# Reshaping a nanobody against a DsrE family protein

The target was a DsrE family protein from a Deltaproteobacteria bacterium.

Target sequence: MAKIVVIISHGSNSDKSSIAMTIANAAKSGGHEVAVFLTSDAVYLAKHGYADSSVYRPFKGLEELVNSYLEAKGTMWACAPCVIHRGLKNEDMLEGVVVTGAGSLLEWIAAGAQTVCY

Starting nanobody, numbered sequentially along the chain: QVQLVESGGGLVQPGGRLRLSCAASGFTSSYFYAQWYRQSPGTERELVAAITEDGSFTDYGDSVKGRFTISRDNAKTTVYLEMNSLKPEDTATYYCSANGPYGPYWGRGTQVTVSS

All structures and outcomes here were computed, and none was measured in an experiment.

## 1. F57Y+G100E

F57Y+G100E was predicted to destabilize the complex severely. In the starting design, the first template, Phe57 of CDR2 rested on the target's Pro81, while Gly100 of CDR3 grazed the target's Ser104. The variant had no reliable binding pose. An added hydroxyl or a charged side chain in place of glycine could each have been hard to accommodate.

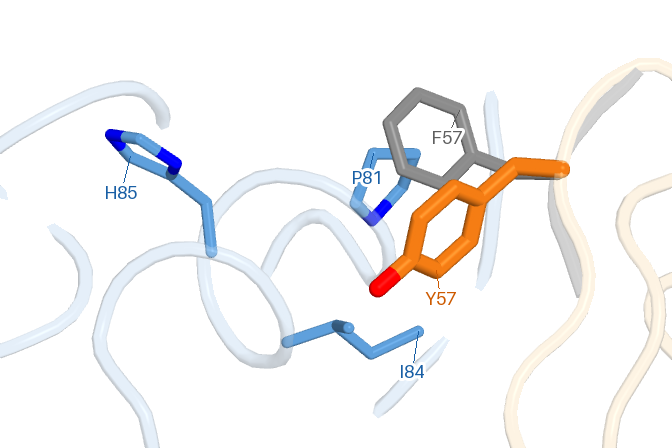
F57Y overlaid on the template's pose near target Pro81, Ile84 and His85, with the old side chain gray, the new one orange and target residues blue. Dashes in these pictures mark polar contacts in a single prediction; the discussion ignores those that don't recur across predictions.

## 2. Y31R+T52I

With Y31R+T52I, predicted affinity decreased sharply. Tyr31 of CDR1 had lain against the target's Gly103, and Thr52 of CDR2 against its Pro81. The variant could not be placed with confidence. Arginine may have suited the uncharged contact poorly, or isoleucine may have been too long to fit beside the proline.

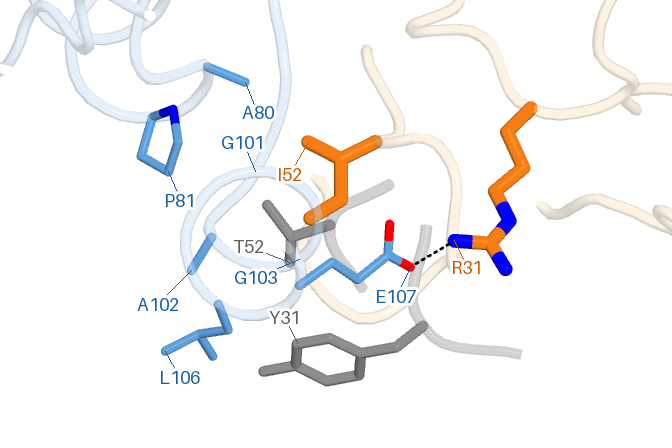
T52I and Y31R near target Ala80, Pro81 and Gly103.

## 3. Y31T+Y33R

Y31T+Y33R was expected to hurt badly. It removed two CDR1 rings: Tyr31 from the target's Gly103, and Tyr33 from the target's Ala80, Val99 and Thr100. No dependable pose emerged. That second patch is largely nonpolar and would plausibly offer little to a charged arginine, though the smaller threonine may also have contributed.

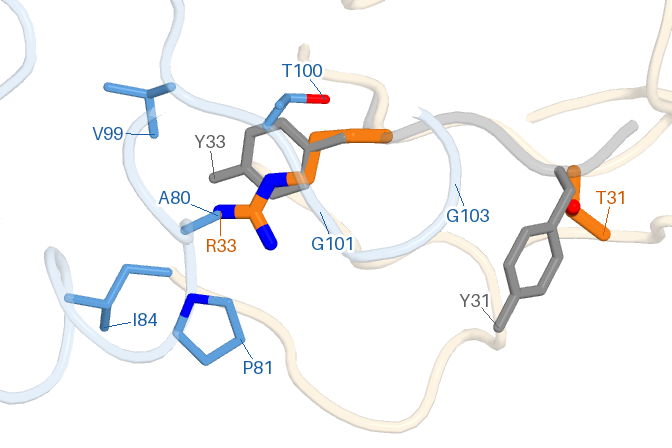
Y33R and Y31T overlaid on the template's pose near target Ala80, Val99, Thr100 and Gly103.

## 4. Y33G+N99Q+G100R+P104A

A large drop in predicted affinity followed Y33G+N99Q+G100R+P104A. Glycine stripped away the Tyr33 ring, and glutamine lengthened CDR3's Asn99, which had touched the target's Val98 and hydrogen-bonded to the backbone of its Val99. The binder's Gly100 and Pro104 had made only slight contact. With the pose unresolved, no single replacement could be blamed.

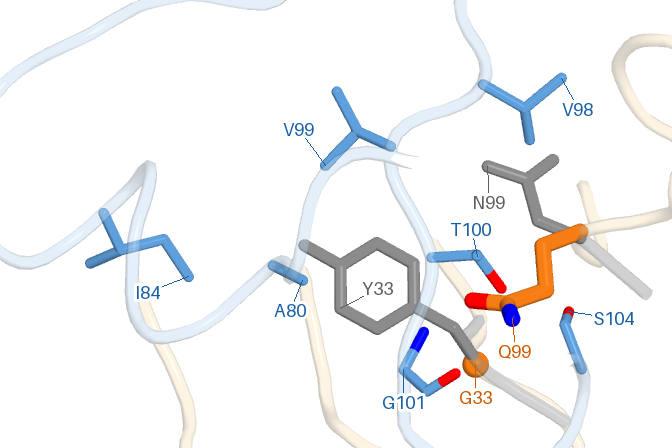
N99Q and Y33G overlaid on the template's pose near target Ala80, Val98, Val99 and Thr100.

## 5. Y33F+F57Y

Y33F+F57Y was predicted to destabilize the complex strongly. Both rings survived, but a hydroxyl left the one against target Ala80, Val99 and Thr100, and another appeared on the one against target Pro81. Even this modest exchange left no trustworthy pose. The template's contacts did not explain so large an effect.

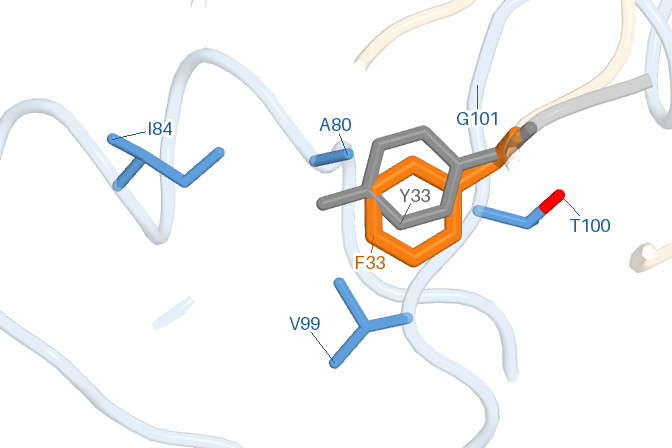
Y33F beside target Ala80, Val99 and Thr100.

## 6. Y33F+E53I+D59R+N99Y

Predicted affinity fell steeply with Y33F+E53I+D59R+N99Y. Glu53 of CDR2 had hydrogen-bonded to the backbone of target Gly101, Ala102 and Gly103, which an isoleucine side chain cannot do. The variant also reversed the charge of Asp59 beside target Ile84, enlarged Asn99 and removed Tyr33's hydroxyl. Any of these might account for the uncertain pose.

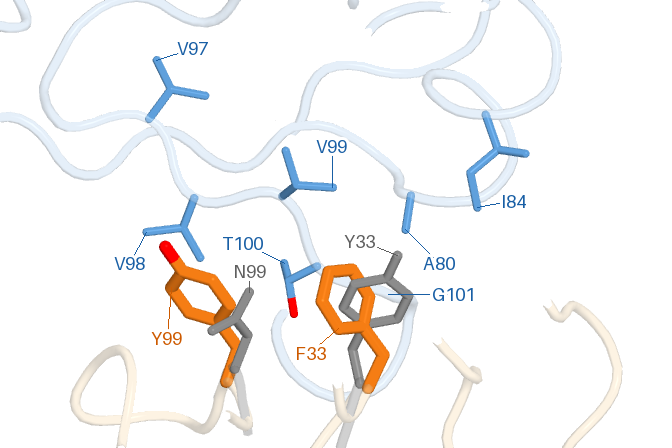
Y33F and N99Y overlaid on the template's pose near target Ala80, Val98, Val99 and Thr100.

## 7. F57L

F57L was predicted to stabilize the complex, and it became the template. Where phenylalanine had touched the target's Pro81, leucine reached both Pro81 and Ile84. A branched aliphatic side chain probably fitted this hydrophobic helix surface better than a flat ring. Elsewhere, Tyr102 of CDR3 gained a hydrogen bond to the target's Lys3.

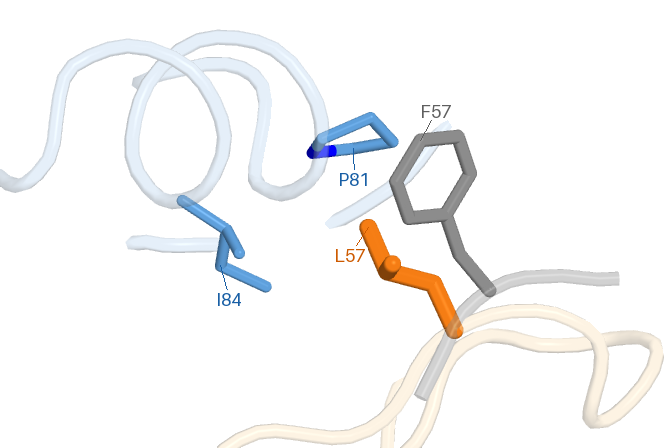
F57L beside target Pro81 and Ile84.

## 8. E53D+Y102R

E53D+Y102R was expected to hurt considerably. The template's Glu53 hydrogen-bonded to the backbone of target Ala102 and Gly103, while its Tyr102 leaned on target Trp108 and hydrogen-bonded to target Lys3 and Glu33. No convincing pose remained. The shorter acid, the lost ring or both could have been responsible.

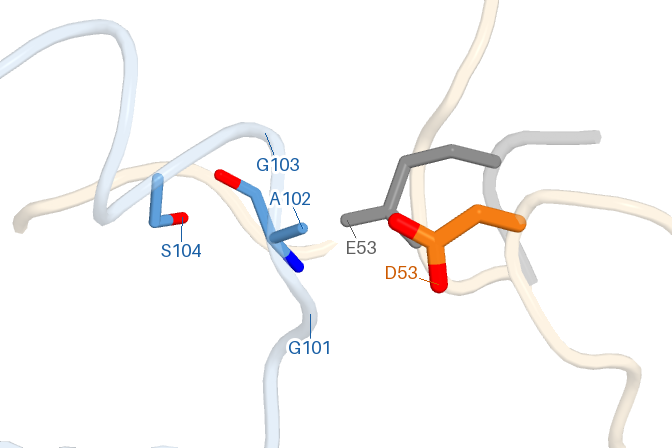
E53D near target Gly101, Ala102 and Gly103.

## 9. Y33F+T52V+N99D+P101Y

Y33F+T52V+N99D+P101Y greatly decreased predicted affinity. Pro101 of CDR3 had nestled among target Trp77, Glu107 and Trp108, where tyrosine may have been too bulky. Aspartate removed the donor group of Asn99, which had hydrogen-bonded to target Thr100 and the backbone of target Val99. The binder also lost hydroxyls at positions 33 and 52. The pose was too uncertain to separate these effects.

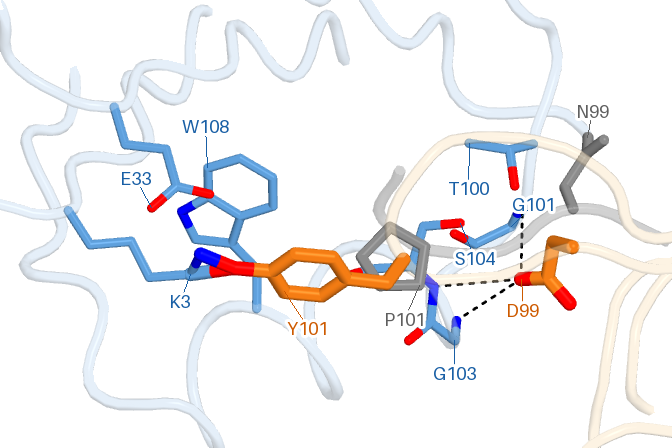
P101Y and N99D near target Thr100, Ser104 and Trp108.

## 10. T52W+N99Y+P101R+P104M

Severe destabilization was predicted for T52W+N99Y+P101R+P104M. Every replacement added bulk: Thr52 had sat against target Pro81, Asn99 against target Thr100, Pro101 against target Trp77, Glu107 and Trp108, and Pro104 at the edge of target Val98. Crowding was a plausible cause, although there was no reliable pose to show it.

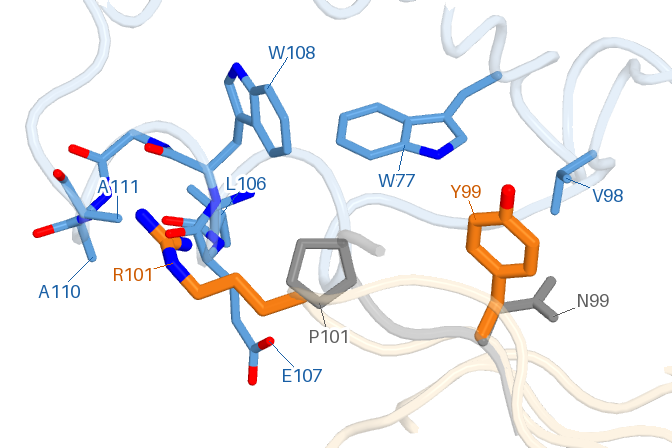
N99Y and P101R overlaid on the template's pose near target Trp77, Val98, Glu107 and Trp108.

## 11. Y102R

On its own, Y102R was expected to hurt a great deal. The nanobody no longer had a well-defined pose, so this replacement could have sufficed to explain variant 8. Arginine might pair with the target's Glu33, but it would also bring positive charge near the target's Lys3 and give up the aromatic ring against its Trp108.

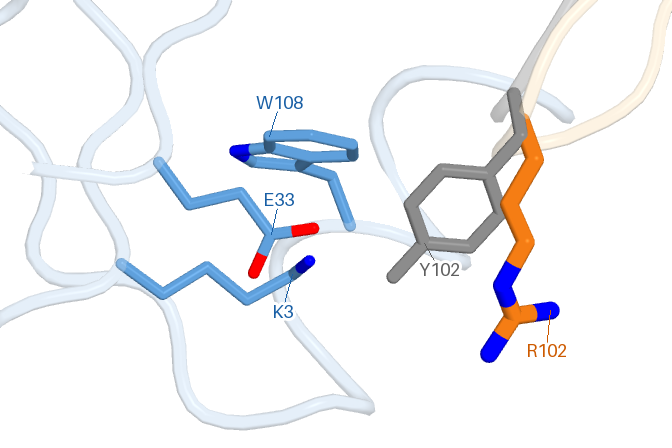
Y102R overlaid on the template's pose near target Lys3, Glu33 and Trp108.

## 12. E53D

E53D alone decreased predicted affinity. Aspartate kept the hydrogen bonds to the backbone of target Ala102 and Gly103, but no longer nestled against Gly103. Binder residues Tyr31, Asn99 and Tyr102 lost contact with target Gly103, Thr100 and Lys3, respectively.

There were gains too, including a salt bridge from Asp59 to target Lys89 and contact between Thr52 and target Ala80. The shorter acid seemed to shift the interface at a net cost in this template.

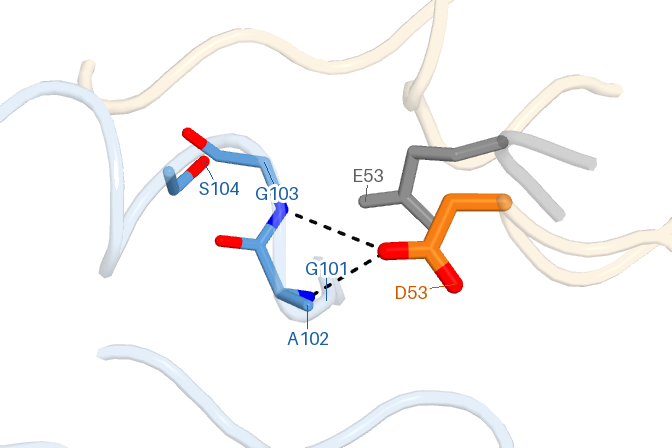
E53D beside target Gly101, Ala102 and Gly103.

## 13. Y31L+E53D+L57V+P104R

Y31L+E53D+L57V+P104R was expected to help, and all four replacements entered the template. Pro104 had only brushed the target's Val98, whereas Arg104 lay against its Asn90 and formed a salt bridge with its Glu91. The smaller residues kept part of their predecessors' contacts: Leu31 with target Gly103, Asp53 with target Gly101 and the Gly103 backbone, and Val57 with target Ile84. The binder's Tyr33 traded target Thr100 for Ile84.

The new charge pair was a plausible source of the gain, but it was not tested separately. E53D had been unfavorable alone, so its partners may have offset it or changed its setting.

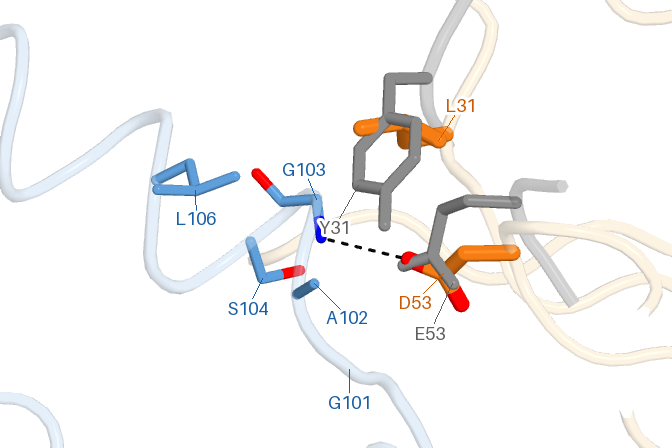
E53D and Y31L near target Gly101, Ala102 and Gly103.

## 14. T52V+P101T

Predicted affinity increased with T52V+P101T, which became the next template. Like proline, Thr101 touched target Trp77 and Ser104 and made a backbone hydrogen bond to Trp77. It also hydrogen-bonded to target Ser104 and Glu107, suggesting that a small polar side chain suited this site.

Val52 kept threonine's contacts with target Ala80 and Pro81, offering that nonpolar surface a methyl group in place of a hydroxyl. Meanwhile Tyr102 reached target Thr75, and Asp53 lost its hold on target Gly101 and Gly103. The two replacements shared the credit.

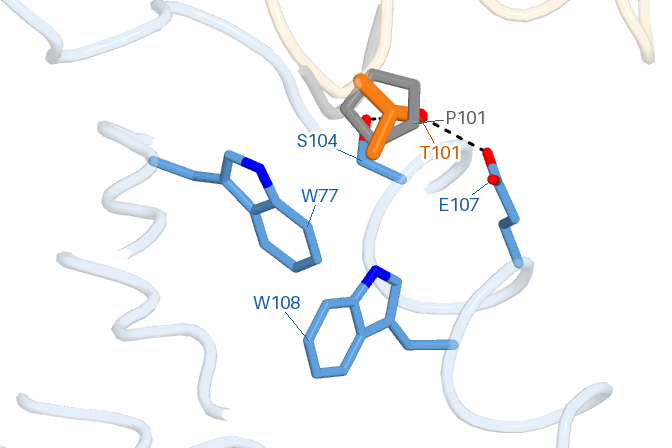
P101T among target Trp77, Ser104, Glu107 and Trp108.

## 15. D53E+V57I+Y102N+G103I

D53E+V57I+Y102N+G103I was predicted to destabilize the complex substantially. Glu53 reached the backbone of target Gly101, and Ile57 added contact with target Pro81. However, Asn102 only skimmed the surface where tyrosine had rested on target Thr75 and hydrogen-bonded to target Trp108. Ile103, like the glycine before it, hardly met target Val98.

The binder's Asn99 and Thr101 also lost hydrogen bonds to target Asn90 and Ser104, respectively. Disruption of CDR3 probably outweighed the CDR2 gains.

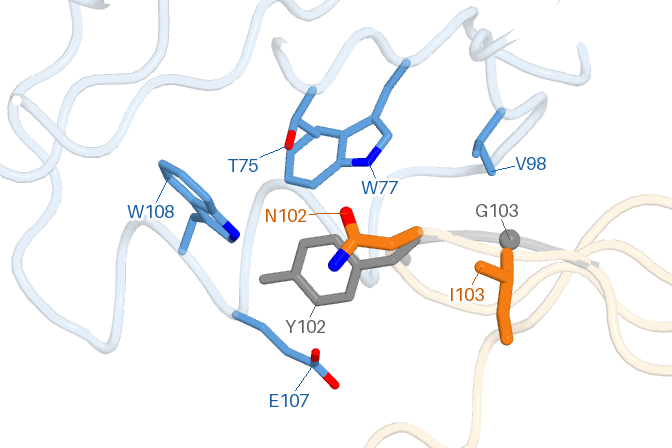
Y102N and G103I near target Thr75, Trp77, Val98 and Trp108.

## 16. D53E+Y102S

D53E+Y102S was expected to hurt. Asp53 had been only loosely engaged, and glutamate restored hydrogen bonds to the backbone of target Ala102 and Gly103. But Ser102 fell short of target Thr75 and Trp108, and Arg104 lost its salt bridge to target Glu91. Together with the arginine and asparagine variants, this suggested that the binder benefited from tyrosine's ring and reach at position 102.

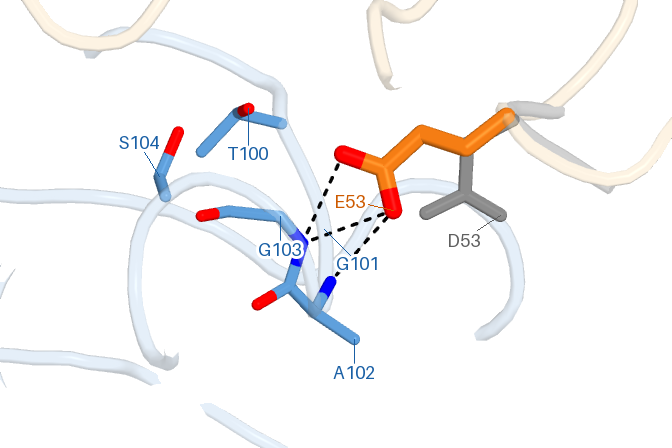
D53E beside target Gly101, Ala102 and Gly103.

## 17. V52F+T58M

V52F+T58M brought a major decrease in predicted affinity. Val52 had fitted against target Ala80 and Pro81, while Thr58, also in CDR2, had scarcely touched target Ile84. The variant's placement was uncertain. Isoleucine and tryptophan at binder position 52 had also appeared in unfavorable variants, hinting at limited room, though none was tested alone.

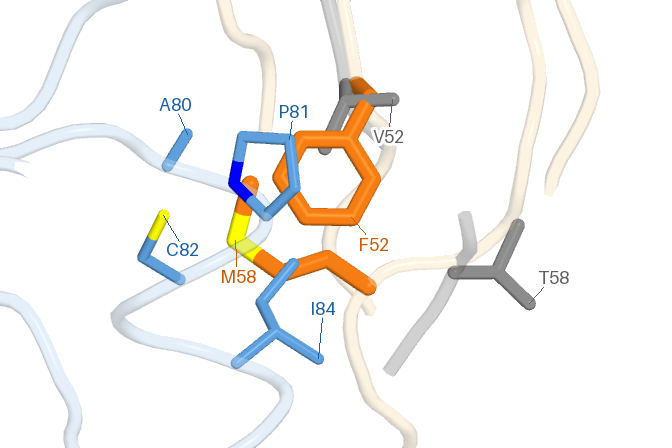
V52F and T58M overlaid on the template's pose near target Ala80, Pro81 and Ile84.

## 18. L31Q+Y33S+D53G+R104K

L31Q+Y33S+D53G+R104K was predicted to be strongly destabilizing and gave no credible pose. Serine could hardly cover target Ala80, Ile84 and Val99 as Tyr33 had. Glutamine made the contact with target Gly103 more polar, glycine removed the loosely engaged Asp53, and lysine kept the charge but not the shape of Arg104 beside target Glu91. Losing the ring was a reasonable but unproven explanation.

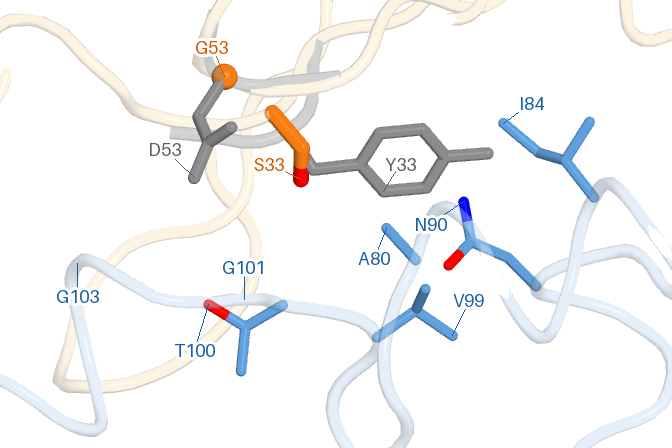
Y33S and D53G overlaid on the template's pose near target Ala80, Ile84, Val99 and Gly103.

## What this target wants from a binder

Variant 14 was the best overall, with a confidently modelled interface and much higher predicted affinity than the start. It carried Y31L+T52V+E53D+F57V+P101T+P104R.

Final sequence: QVQLVESGGGLVQPGGRLRLSCAASGFTSSLFYAQWYRQSPGTERELVAAIVDDGSVTDYGDSVKGRFTISRDNAKTTVYLEMNSLKPEDTATYYCSANGTYGRYWGRGTQVTVSS

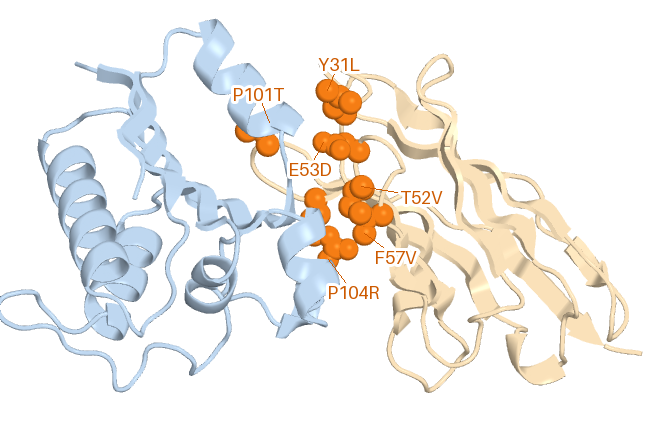
The final complex, with the target pale blue, the binder pale orange and the side chains that differ from the start as orange spheres.

The predictions favored compact aliphatic side chains at binder positions 52 and 57, against the target's Ala80, Pro81 and Ile84. Beside them, Tyr33 covered target Ala80, Ile84 and Val99. Every variant that replaced it fared much worse, though always with other changes. Leucine served at binder position 31, against target Gly103.

In CDR3, they favored Asn99 for hydrogen bonds to target Asn90 and the Val99 backbone, a small hydroxyl-bearing residue at 101 for target Ser104 and Glu107, and Tyr102 for target Thr75 and Trp108.

Complementary charges completed the modelled interface: Arg104 paired with target Glu91, and Asp59 with target Lys89. Nearby, the unchanged Gln35, Tyr37 and Leu47 met target Asn90, Glu91 and Lys89, respectively. Binder position 53 was less settled: glutamate was preferred in the only isolated test, yet the best design carried aspartate.

The clearest thing to avoid was arginine in place of Tyr102, which was predicted to be very damaging by itself. On weaker evidence from combined replacements, the predictions also disfavored small residues at binder position 102, removing Tyr33, and bulky side chains at binder positions 52, 99 and 101.